# Variants of a nanobody against a PIN domain-containing protein

The target is a PIN domain-containing protein from Pseudomonadota.

Target sequence: MKAVDTNIIVRYVTQDDPSQSPIAEHFLLTNECFISDTVLLETAWVLRSSYRMRRKDLAATLRDILRLPSVCVADRDLVEWAIHRFEAGADFADMMHILGGRDTDGFVSFETNLAGLAGSSSPIPVETLA

Starting nanobody, numbered sequentially along the chain: QLQLQESGPGLVKPSETLSLTCTVSGGSVSSILYRWSWIRQPPGKGLEWIGHINLFGITKYNPSLENRVTISVDTSKNQFSLKLSSVTAADTAVYYCARTYSTSRNPLLFDYRGQGTLVTVSS

All structures and binding changes here are computed predictions, not laboratory measurements.

1. Problem: The starting nanobody has no reliable pose on the target, so its Arg35 in CDR1 and Phe56 in CDR2 have no assignable partners. Should R35Y/F56L go into affinity maturation? Solution: Optional; predicted binding seems unaffected. The pose remains uncertain, and the start stays the best design so far.

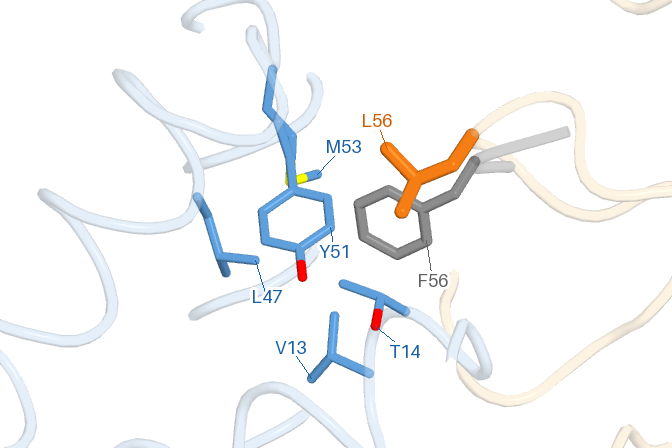
F56L near target Val13, Leu47 and Tyr51, with the old side chain gray, the new one orange and target residues blue. Dashes in these pictures mark polar contacts in a single prediction; only those that persist from model to model count as bonds in the text.

2. Problem: F56W enlarges the ring of the same binder Phe56. Would this variant bind more weakly than the start, or more strongly? Solution: More weakly, the prediction suggests. Tryptophan may be harder to accommodate, but there is no dependable pose to confirm that.

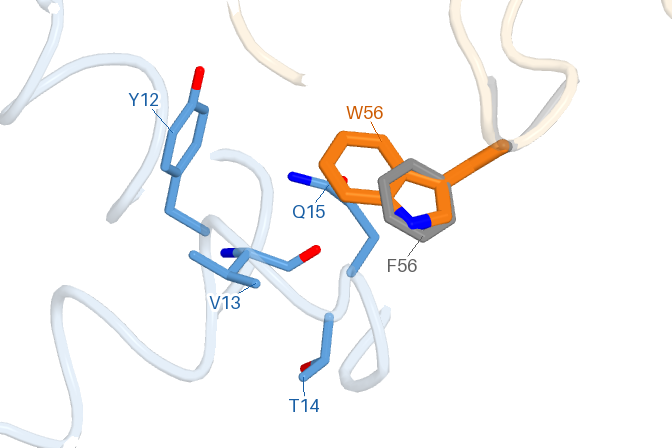
F56W near target Tyr12 through Gln15, with the old binder laid onto the new pose.

3. Problem: S30R/R35E adds a positive charge to CDR1 and reverses another, at positions with unknown partners. Does it weaken or strengthen the grip? Solution: It weakens the predicted grip. With the binder's placement unresolved, neither edit can be singled out.

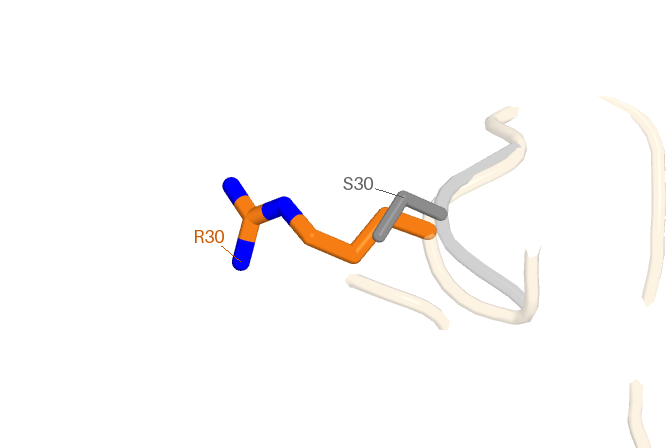
S30R, with the old binder laid onto the new pose and no target residue near enough to draw.

4. Problem: I32L/I58L moves the side-chain branch of binder Ile32 in CDR1 and Ile58 in CDR2, whose contacts are undefined. Does binding rise? Solution: No, it is predicted to fall. Hydrophobicity hardly changes, so shape may matter, though the pose is too uncertain to say where.

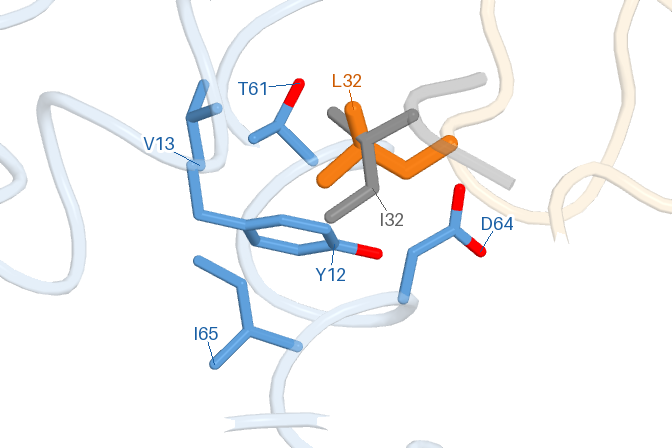
I32L near target Val13, Thr61, Asp64 and Ile65.

5. Problem: S30R alone puts a long, charged side chain in place of the binder's small Ser30. Is there any binding penalty? Solution: Yes, a predicted penalty. Arginine is unfavorable here even without R35E, although no trustworthy contacts show why.

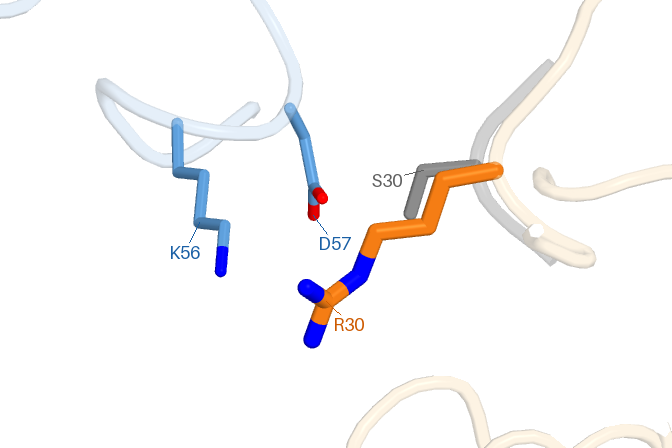
S30R near target Lys56 and Asp57.

6. Problem: S30R/S31F enlarges two adjacent CDR1 serines, neither with an established partner. Should the pair go forward? Solution: No; it seems to undermine modelled binding. Phenylalanine does not rescue the arginine edit, and the binder still finds no convincing position.

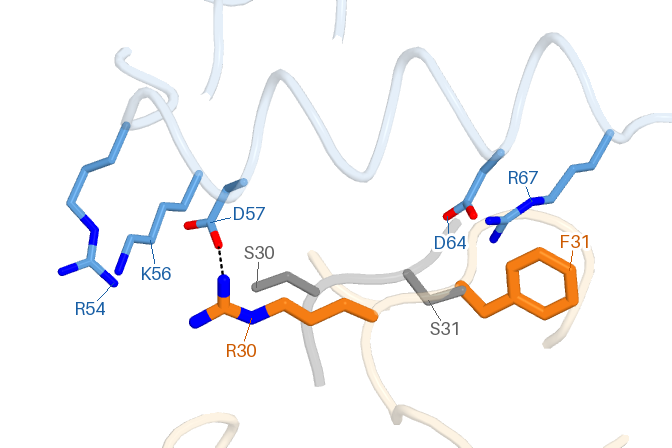
S30R/S31F near target Arg54, Asp57, Asp64 and Arg67.

7. Problem: F56P trades the aromatic side chain of binder Phe56 for proline. Would binding be weaker than the start's, or stronger? Solution: Weaker, by prediction. Lost hydrophobic surface or a constrained CDR2 backbone could be responsible, but the unsettled pose cannot distinguish them.

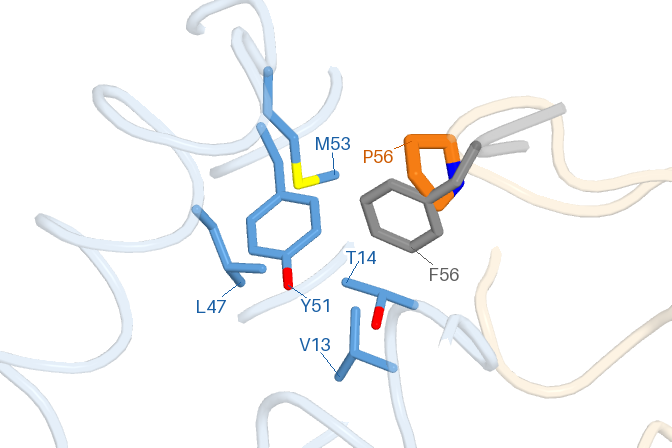
F56P near target Val13, Leu47, Tyr51 and Met53.

8. Problem: S31Y puts a phenol ring at binder Ser31, whose contacts are unknown. Does this loosen or tighten the grip? Solution: It is expected to loosen it. No reliable contacts explain the drop, and the start remains the best design so far.

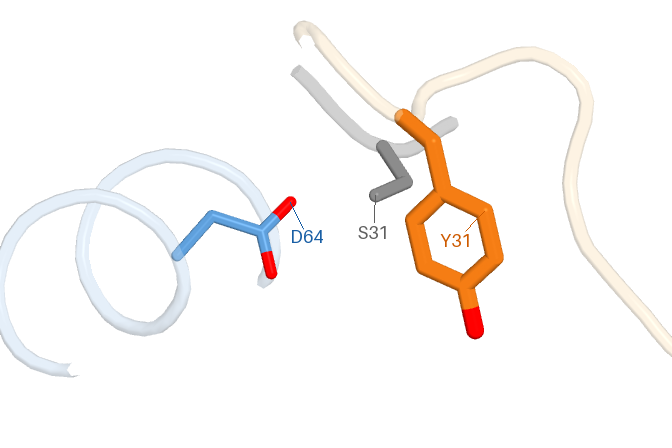
S31Y near target Asp64.

9. Problem: L33Y makes binder Leu33, a CDR1 residue with no defined partner, aromatic. Does binding rise? Solution: Yes, predicted binding rises sharply, and L33Y is carried forward. The binder now takes a well-defined pose, with its Tyr33 lying against target Asp64 and hydrogen-bonding to that residue's backbone. The broad ring plausibly helps seat CDR1 on this helix.

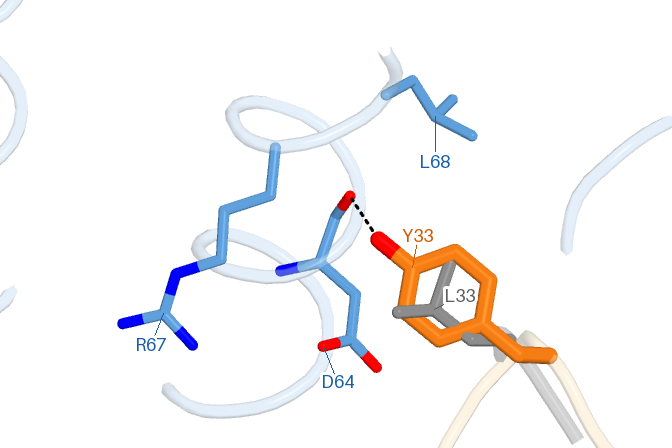
L33Y near target Asp64, Arg67 and Leu68.

10. Problem: In the best design so far, binder Ile58 rests against Asp16 in a target loop. Is there any penalty from I58F? Solution: Yes, a large predicted penalty. The pose becomes unreliable, suggesting that a rigid ring does not fit where the compact isoleucine does.

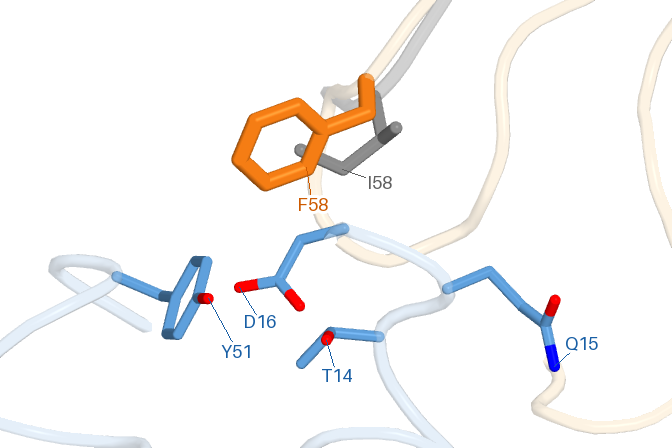
I58F near target Asp16 and Tyr51, with the variant laid onto the earlier design's pose.

11. Problem: Binder Asn54 in CDR2 hydrogen-bonds to the backbone of target Thr14. Should N54Y go into affinity maturation? Solution: No; it severely undermines predicted binding. No dependable pose survives. Tyrosine is probably too long to reproduce the bond made by the short amide.

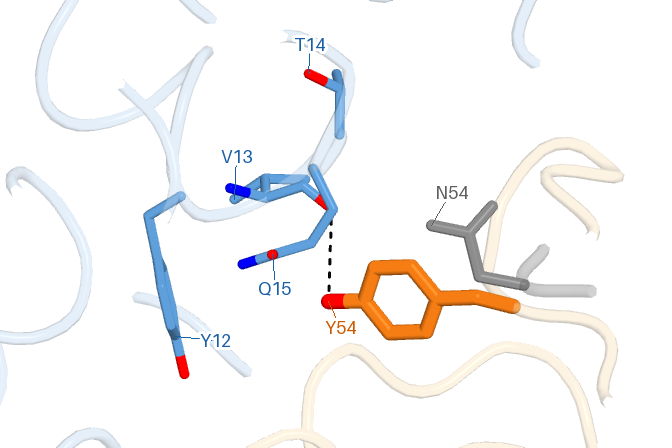
N54Y near target Tyr12 through Gln15.

12. Problem: Binder Ser31 only grazes target Asp64, and binder Tyr101 in CDR3 has no persistent target contact. Would S31T/Y101E bind more weakly than the best design so far, or more strongly? Solution: More strongly, by prediction, and both edits are kept. Binder Thr31 hydrogen-bonds to target Asp64, while the new Glu101 finds no lasting partner. Threonine's branch may orient its hydroxyl, but neither edit is tested alone, so the credit cannot be assigned.

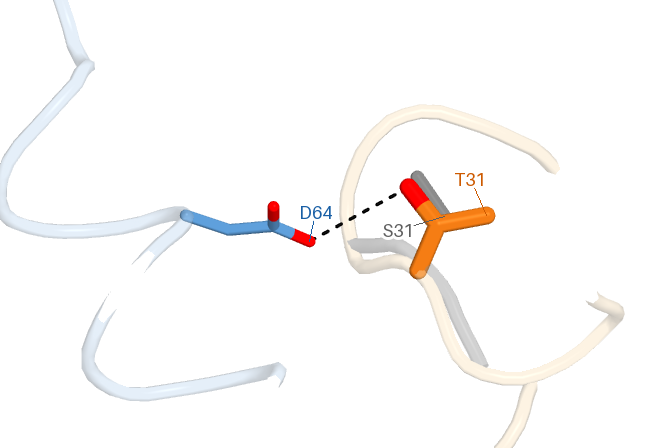
S31T near target Asp64.

13. Problem: Binder Ile32 nestles among target Val13, Thr61, Asp64 and Ile65, with its backbone hydrogen-bonded to that aspartate. Binder Ile58 touches target Asp16 and Tyr51. Does I32K/I58R weaken or strengthen the grip? Solution: It greatly weakens the modelled grip. The binder loses its defined placement. Despite the nearby aspartates, flexible positive side chains seem to be poor substitutes for hydrophobic packing, though either edit could dominate.

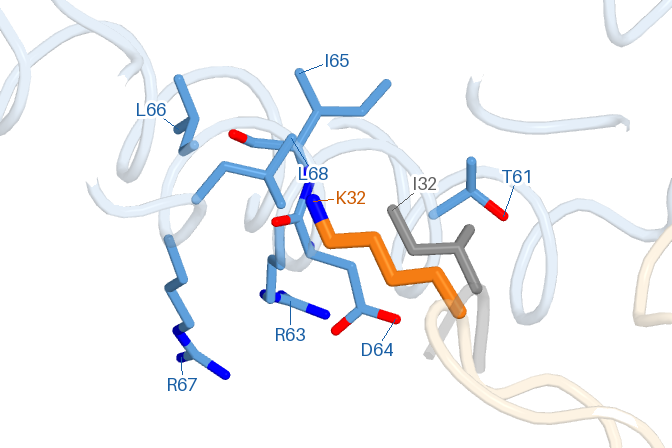
I32K near target Thr61, Asp64 and Ile65, with the variant laid onto the earlier design's pose.

14. Problem: Binder Tyr33 lies against target Asp64 and bonds to its backbone, while binder Gly57 in CDR2 has no consistent partner. Does binding rise after Y33F/G57Q? Solution: Yes, it is predicted to rise, and both edits are carried forward. Binder Phe33 gives up the hydrogen bond but meets target Leu68 as well as Asp64. The new Gln57 makes no stable contact, yet its neighbors Leu55 and Phe56 gain packing against target Met53 and Leu47, respectively. The tyrosine hydroxyl appears dispensable, though the gain could come from either edit.

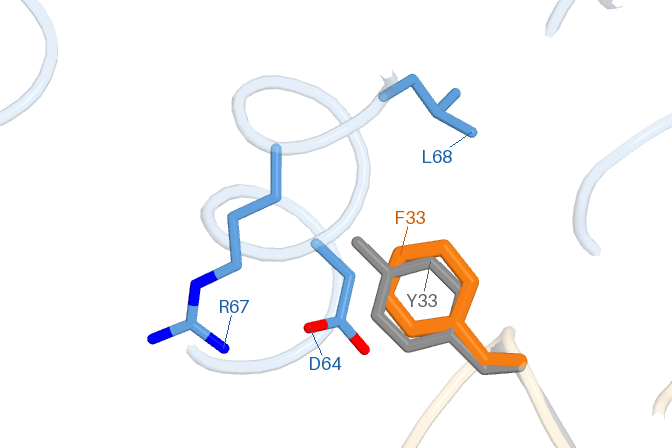
Y33F near target Asp64, Arg67 and Leu68.

15. Problem: Binder Ser30 hydrogen-bonds to Asp57 on a target helix. Is there any penalty from S30H? Solution: Yes, a heavy one in the prediction. Binder His30 presses against target Asp57 and hydrogen-bonds to its backbone and to target Thr61. However, binder Thr31 loses its bond to target Asp64, binder Ile32 trades target Thr61 for Ile65, and binder Leu55 leaves target Met53. The larger side chain seems to make its own contacts by displacing others.

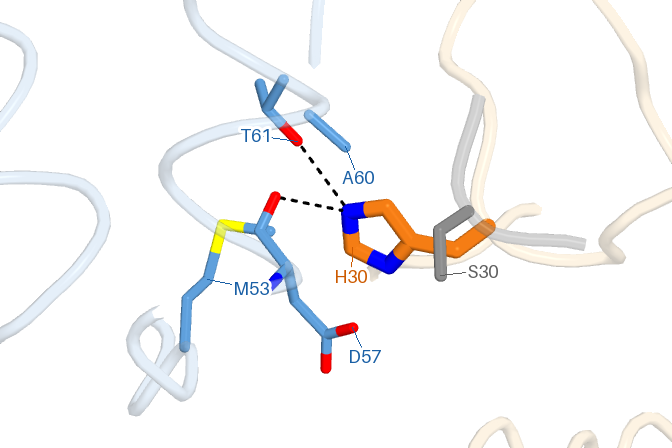
S30H near target Met53, Asp57, Ala60 and Thr61.

16. Problem: S30Y keeps a hydroxyl at the binder position that bonds to target Asp57, but mounts it on a ring. Should it go forward? Solution: No; computed binding suffers greatly. Binder Tyr30 touches target Asp57 without the hydrogen bond. Binder Leu55 and Phe56 lose contact with target Met53 and Thr61, respectively, and the backbone of binder Thr75 loses its bond to target Arg54. Again, bulk here probably unseats other parts of the interface.

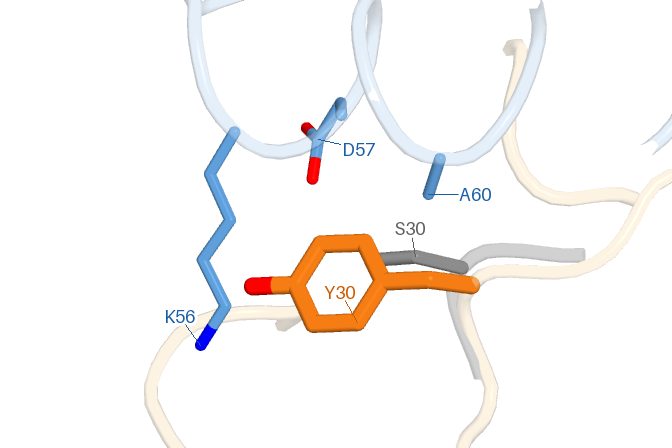
S30Y near target Lys56, Asp57 and Ala60.

17. Problem: Binder Phe33 lies across target Asp64 and Leu68. Would F33L bind more weakly than the best design so far, or more strongly? Solution: More weakly, as modelled, so phenylalanine stays. Leucine only brushes those two residues, and binder Leu55 and Phe56 again part from target Met53 and Thr61. An aromatic ring likely supplies reach and surface that leucine lacks.

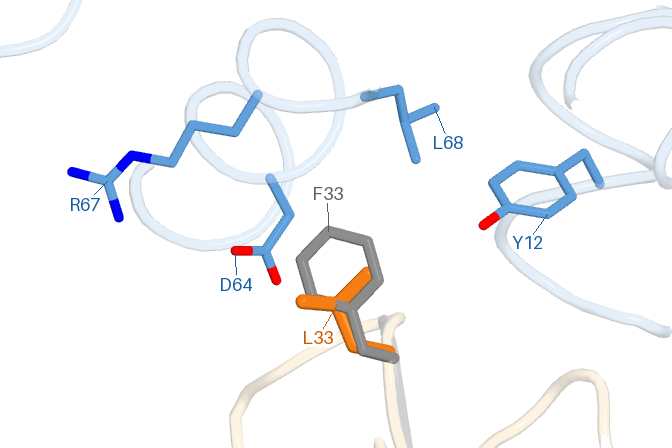
F33L near target Tyr12, Asp64, Arg67 and Leu68.

The best design overall is variant 14, which carries S31T/L33F/G57Q/Y101E relative to the start. It has a confidently modelled interface and is predicted to bind far better than the starting nanobody.

Final sequence: QLQLQESGPGLVKPSETLSLTCTVSGGSVSTIFYRWSWIRQPPGKGLEWIGHINLFQITKYNPSLENRVTISVDTSKNQFSLKLSSVTAADTAVYYCARTESTSRNPLLFDYRGQGTLVTVSS

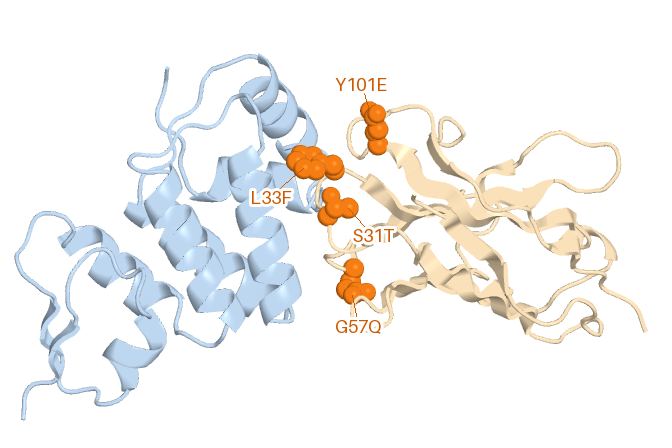
The whole final complex, with the target pale blue, the binder pale orange and side chains that differ from the start as orange spheres.

What does this target want from a binder? Along the helical target surface bearing Asp57, Thr61 and Asp64, the predictions favor a CDR1 with two small hydrogen-bonding side chains, Ser30 and Thr31, followed by hydrophobic Ile32 and an aromatic residue at 33. Both tyrosine and phenylalanine outperform leucine there, and phenylalanine also reaches target Leu68.

In CDR2, they favor the short amide of Asn54 for the backbone of target Thr14, and compact Ile58 against target Asp16 and Tyr51. Binder Phe56 covers a largely hydrophobic patch of target Val13, Thr14, Leu47, Tyr51, Met53 and Thr61, with binder Leu55 also touching the methionine. The binder's framework Thr75 and Ser76 meet target Arg54, and its CDR3 Thr103 meets target Glu25, though no variant tests these positions. The separate value of binder Thr31, Gln57 and Glu101 remains unknown.

The predictions disfavor bulky side chains at binder position 30, tyrosine at 31 or 54, tryptophan or proline at 56, phenylalanine at 58, and replacing the isoleucines at 32 and 58 together with leucines or positively charged residues.